The target was arsenate reductase: MTTVYGLKNCDTCKKATKWLDRFGVAYTFVDYREHTPAPDTLLEWAGKAGGFDALINKSSTTWRQLPDNKKTPGSEAEWKLLLREYPQLIRRPVVLTDDGTLSQGFSDNGFKARFAVG

The starting nanobody, numbered sequentially along its chain: EVQLVESGGGLVQPGGSLRLSCAASGFTLRYYIMAWFRQAPGKEREGVSGIRAYDGTTYYADSVKGRFTISSDNAKNTVYLQMNSLRPEDTAVYYCARPSGPPGNPLDPEYYGYWGKGTLVTVSS

Folding the sequences together gives this model.
């Protein structure tokens, strides 16, 4: 089972789900503004991504417009609060599979390699 | 403030062993990839070993596979590098590092933005 987390209006998320539909890969889509991930889920995502810095998109307008004191979370609790307030900071989509593997973003070659379609 | 403090370096005979430690502060190790790099005089910094502390996944440069073992103790917020069967070509300053951006090759120094001051390892007769 594959779960795709993102935002319903995100072009990259739509590319990912269209790819999964086209290649017959079953998935569930979760809009994480409508269903904000639990705090422990965000910690799990950070650990699997290799850090909170890896989990978020620091090139986004949302990040650049944050107050300076929010750009330097000093603890995991502060990271959780930031990501609950601004879930759009998370690199989209977050794709989880049954084996616990996490990826972020979409590319045709990346998905072909991950789902063994070719 | 992110700080990384390496220790355990020294002078050792070829074939000997050393254990390096990297004490981390200012973040919880468990949620990060961590790596050891080394730099010999006149050479570029190169990746030695990496670990994803969350699940224990490890990475090794071909030159150290079978001789070096990376590990972490998340409760102590510390990463270790056990170095066995040391050779003169292992002589270098060893640095502990943490990523500062998107995931990439765990042994590529470009993905790391937080570095310790290093600990010197000298392997000589």
């Amino acid at each position: 089972m594959t779960t795709v987390y993102g935002l319903k209006n995100c072009d990259t998320c739509k590319k990912a789900t269209k790819w999964l539909d086209r290649f017959g890969v079953a998935y569930t889509f979760v809009d994480y503004r409508e269903h904000t991930p639990a705090p422990d889920t965000l910690l799990e995502w950070a650990g699997k991504a290799g850090g909170f810095d890896a989990l978020i998109n620091k090139s986004s307008t949302t990040w650049r417009q944050l107050p300076d004191n929010k750009k330097t979370p000093g603890s995991e609790a502060e990271w959780k609060l930031l990501l609950r307030e601004y879930p759009q900071l998370i690199r989209r989509p977050v794709v989880l599979t049954d084996d616990g593997t996490l990826s972020q973003g979409f590319s045709d070659n990346g998905f072909k390699a991950r789902f063994a379609v070719g | 403030e992110v700080q990384l403090v390496e220790s355990g370096g020294g002078l050792v005979q070829p074939g000997g062993s050393l254990r390096l430690s990297c004490a981390a502060s200012g973040f919880t190790l468990r949620y990060y990839i961590m790596a050891w790099f080394r730099q010999a005089p006149g050479k570029e910094r190169e990746g030695v070993s990496g670990i994803r502390a969350y699940d224990g996944t490890t990475y090794y440069a071909d030159s150290v596979k079978g001789r070096f073992t990376i590990s972490s103790d998340n409760a102590k917020n510390t990463v270790y590098l056990q170095m066995n069967s040391l050779r003169p070509e292992d002589t270098a300053v060893y640095y502990c590092a943490r990523p500062s951006g998107p995931p990439g090759n765990p042994l590529d120094p470009e993905y790391y933005g937080y570095w310790g001051k290093g600990t010197l390892v000298t392997v000589s007769s």

All structures were predicted, and each effect on binding reflects how a model judged the interface, not a measurement.

## P102A and E110R

The first variant changed two CDR3 residues. P102 grazed target D53, A54 and R91, while E110 had no steady target contact. The pair scored above the starting design and became the current lead. A102 now rested against target A54, which binder P103 stopped doing. Removing a proline may have let the loop resettle, but neither mutation was tested alone.

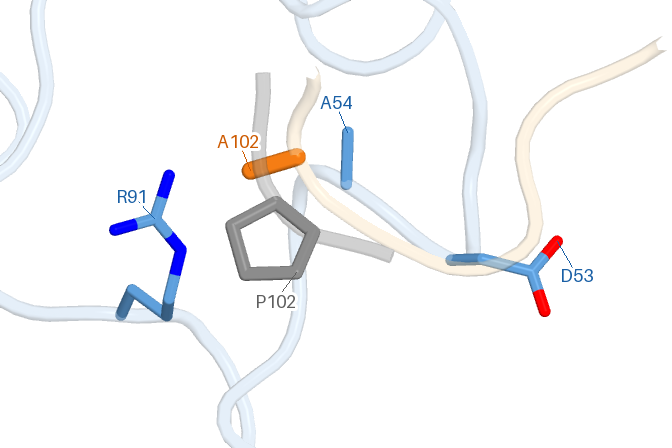
P102A beside target D53, A54 and R91, with the old side chain gray, the new one orange and target residues blue. Throughout, dashed lines are the polar contacts of just the one model drawn; the text goes by what most predictions agree on, which may be fewer bonds.

## G101R and A102D

In CDR3, G101 skimmed target D53 and A54, and A102 lay against A54. With arginine and aspartate in their places, the variant ranked far worse than the current lead. The contacts hardly changed and did not explain the drop.

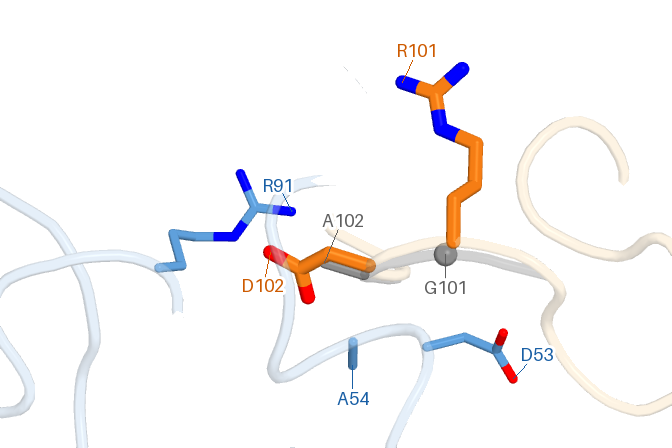
G101R and A102D with target D53, A54 and R91.

## S100Y

CDR3 residue S100, in faint contact with target D53 and K58, became tyrosine. This scored far below the current lead. The nanobody could no longer be placed confidently, possibly because the ring needed more room than the site offered.

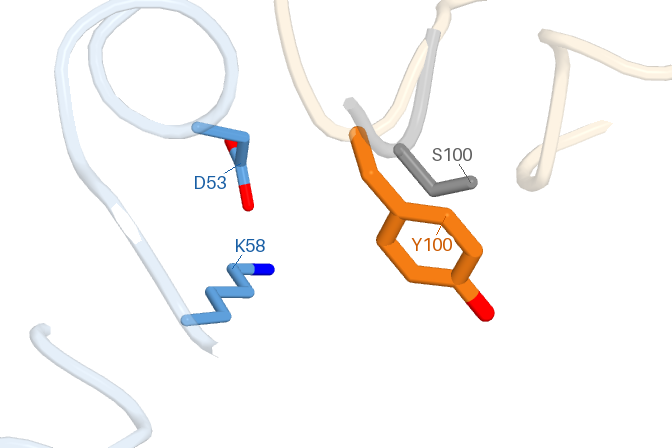
S100Y laid onto the earlier design's pose, with target D53 and K58.

## R98N

R98 in CDR3 formed a salt bridge with target D53. Replacing it with asparagine ranked far worse than the current lead. No reliable pose emerged, plausibly because a short, neutral amide could supply neither the reach nor the charge of arginine.

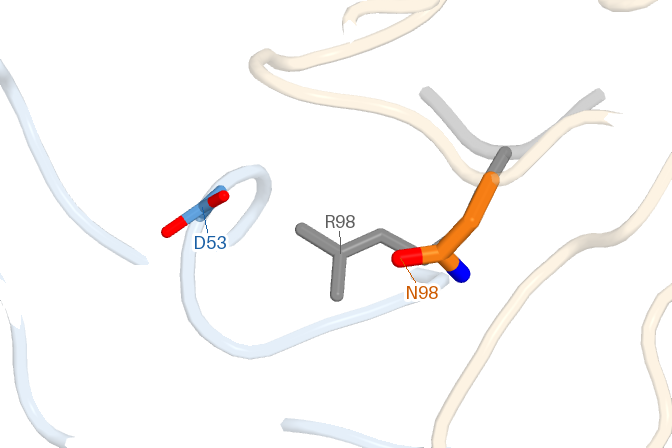
R98N with target D53.

## P99L

Leucine replaced P99, a CDR3 residue with no consistent target contact. The variant ranked better and became the current lead. L99 packed against target G50, while binder A102 lost its contact with target A54. Glycine leaves its backbone accessible, and leucine probably reached far enough to cover it.

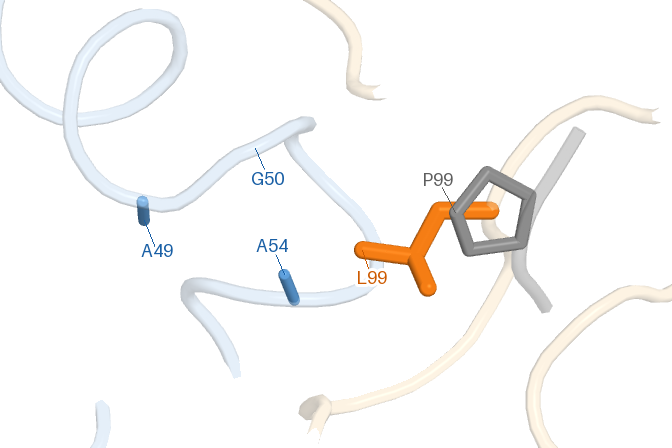
P99L with target A49, G50 and A54.

## T28N and L99H

Asparagine replaced CDR1 residue T28, which hydrogen-bonded to target E76, and histidine replaced L99, which covered target G50. Together they scored far below the current lead. N28 lay against E76 with a backbone hydrogen bond, but H99 scarcely met G50. Poorer packing there may have contributed, though the two effects could not be separated.

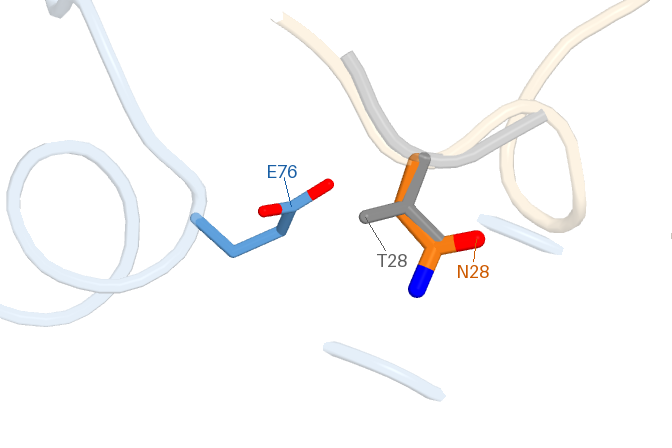
T28N with target E76.

## Y54L

Y54 in CDR2 lay across E44, G47 and K48 on a target helix. Leucine here ranked worse than the current lead. It kept G47 and K48 but lost E44, suggesting that it spanned less of the helix than the aromatic ring.

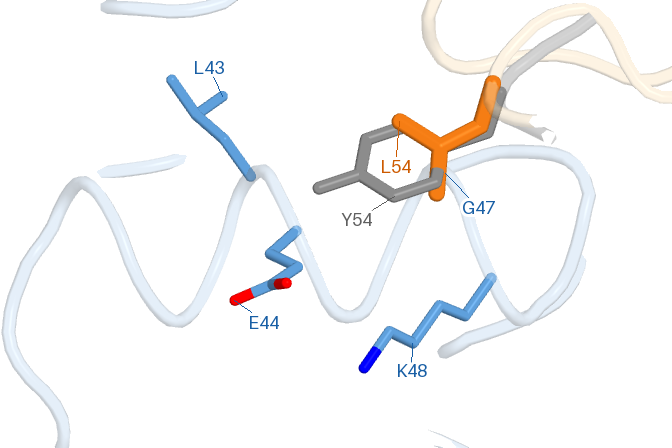
Y54L with target L43, E44, G47 and K48.

## Y54R

The same tyrosine, resting on target E44, G47 and K48, was changed to arginine. The variant scored far below the current lead, and its placement was uncertain. Although arginine could in principle pair with E44, it may have packed poorly or been repelled by K48.

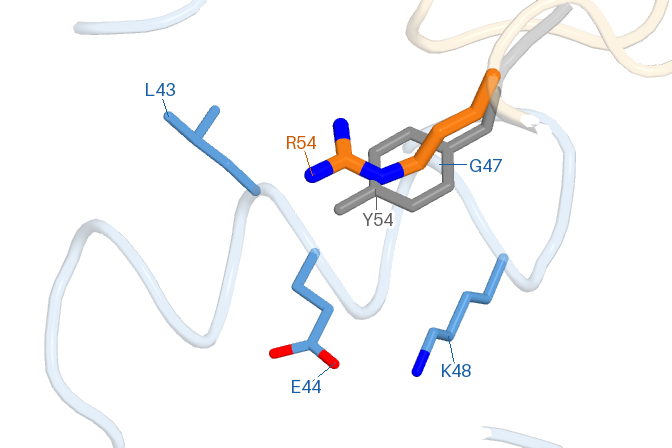
Y54R superimposed on the earlier design's pose, with target L43, E44, G47 and K48.

## Y32I

Y32 in CDR1 sat against target G51. An isoleucine at this position ranked far worse than the current lead and left no dependable pose. A flat ring likely fitted the glycine backbone better than a shorter, branched side chain.

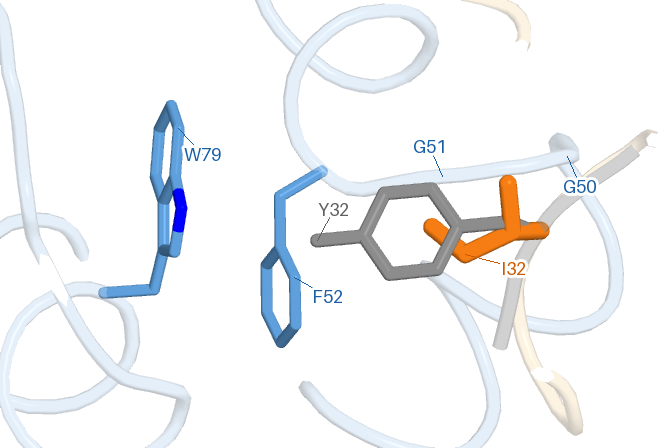
Y32I laid onto the earlier design's pose, with target G50, G51, F52 and W79.

## T28E

Glutamate replaced T28, the CDR1 hydrogen-bond partner of target E76. The variant scored about level with the current lead and was not carried forward. E28 packed against E76 and made a backbone hydrogen bond to it, which perhaps offset the cost of bringing like charges together.

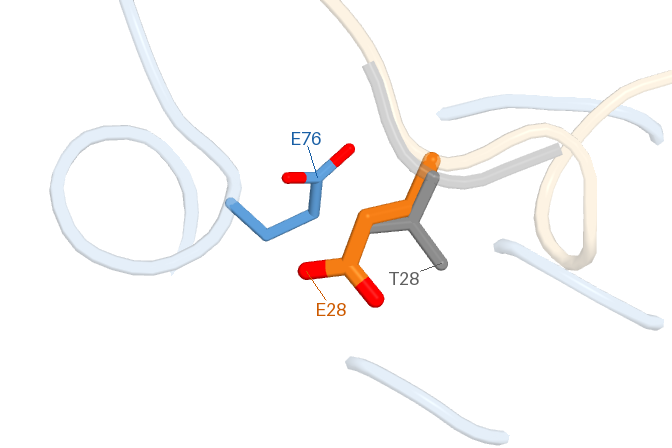
T28E with target E76.

## R98E

This mutation reversed the charge of binder R98, the salt-bridge partner of target D53. It ranked far worse than the current lead, with no trustworthy pose. Repulsion from D53 was possible, but neutral asparagine had also fared badly, pointing to loss of the arginine as the shared cause.

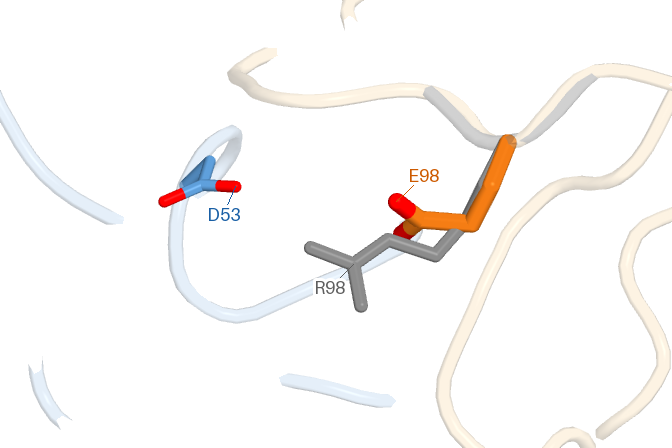
R98E superimposed on the earlier design's pose, with target D53.

## T28Y

Binder T28, hydrogen-bonded to target E76, was next exchanged for tyrosine. The result scored far below the current lead. Y28 touched E76 and made a backbone hydrogen bond, much as the tolerated glutamate had, so the contacts did not account for the difference. The ring's bulk was one possible cause.

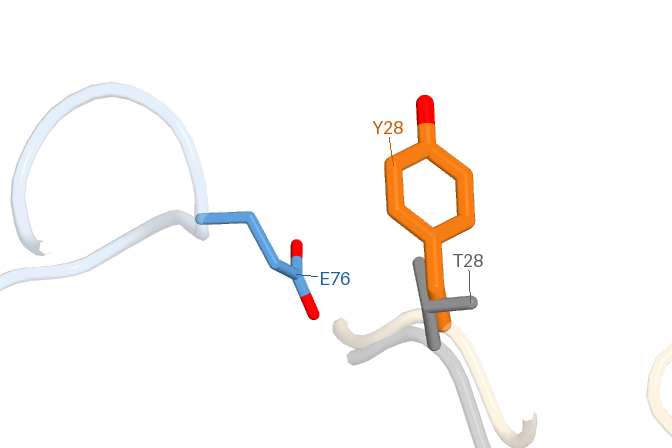
T28Y with target E76.

## G101A

G101 in CDR3, which brushed target D53 and A54, became alanine. This variant scored above the current lead and replaced it. A101 only grazed A54, so new packing was an unlikely explanation. Alanine may instead have steadied the loop while adding little bulk.

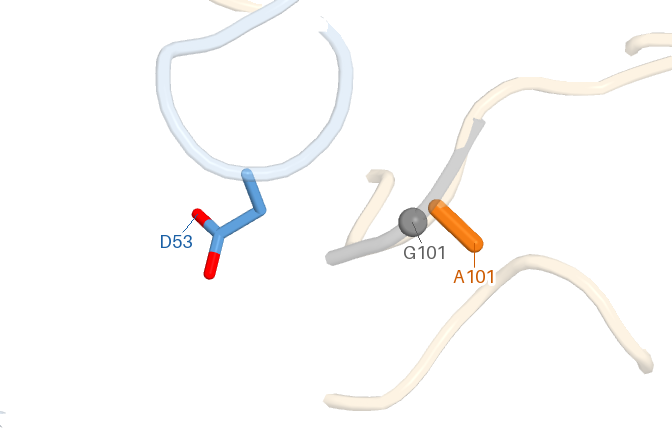
G101A with target D53.

## S100E

Binder S100, lightly touching target D53 and K58, was mutated to glutamate. The variant ranked worse than the current lead. E100 put a negative charge near D53, probably causing repulsion. Taken with the tyrosine result, this suggested a preference for a small, neutral residue.

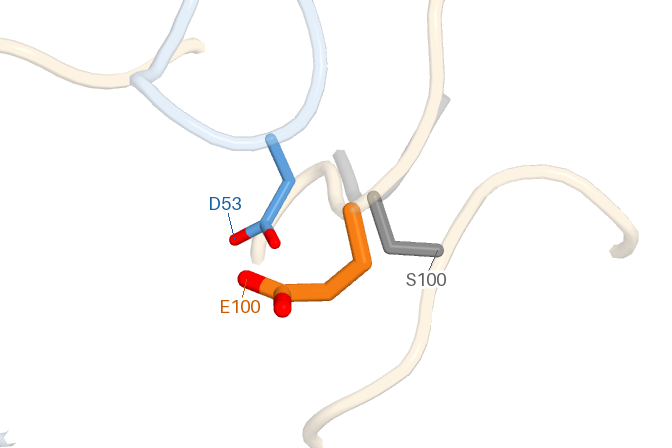
S100E with target D53.

## Y54V

Valine took the place of Y54, the CDR2 ring covering target E44, G47 and K48. It scored below the current lead. V54 retained only G47 and K48, and binder Y31 lost its contact with G47. Binder R30 gained a salt bridge to target E44, apparently too little to make up for the lost packing.

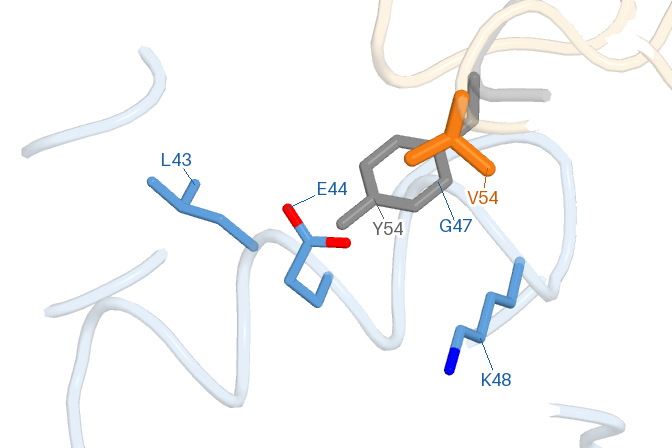
Y54V with target L43, E44, G47 and K48.

## Y31H and L99P

Histidine replaced CDR1 residue Y31, which contacted target L43, G47 and E76 and shared a backbone-to-backbone hydrogen bond with G51. Binder L99, lying on target G50, reverted to proline. The pair ranked far worse than the current lead and could not be positioned with confidence. Earlier leads had held a pose with P99, which cast suspicion on Y31H, but no variant isolated it.

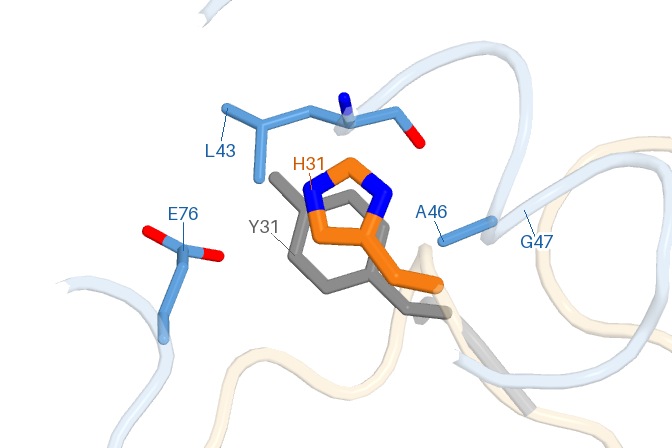
Y31H with target L43, A46, G47 and E76.

## The resulting design

The best design was the G101A variant, carrying P99L, G101A, P102A and E110R. It was predicted to bind far better than the starting nanobody, with a confidently modelled interface.

Its sequence: EVQLVESGGGLVQPGGSLRLSCAASGFTLRYYIMAWFRQAPGKEREGVSGIRAYDGTTYYADSVKGRFTISSDNAKNTVYLQMNSLRPEDTAVYYCARLSAAPGNPLDPRYYGYWGKGTLVTVSS

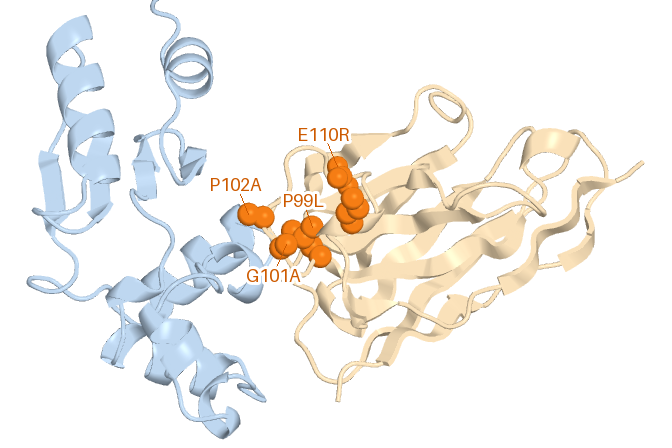
The final complex, with the target pale blue, the binder pale orange and side chains that differ from the start as orange spheres.

## What the predictions favored

The modelled interface centered on the target helix bearing L43, E44, G47 and K48, the adjoining G50–G51 loop, and D53. The predictions favored keeping binder tyrosines at 32, against G51, and at 54, across the helix, along with arginine at 98 to pair with D53. Binder Y31 also looked worth keeping, on less direct evidence. Binder I33 hydrogen-bonded to the backbone of target G50, and binder R52 to that of target K48, but neither was varied.

In CDR3, the favored pattern was leucine at 99 to cover target G50, followed by small residues: serine at 100 and alanines at 101 and 102. A102 ended up against target R91, although its contribution was never separated from that of E110R. At binder position 28, facing target E76, threonine and glutamate served about equally.

The predictions argued against giving up R98, replacing Y32 or Y54 with aliphatic residues, and putting arginine at 54. They also disfavored tyrosine at 28 or 100, and an acidic residue at 100 beside target D53.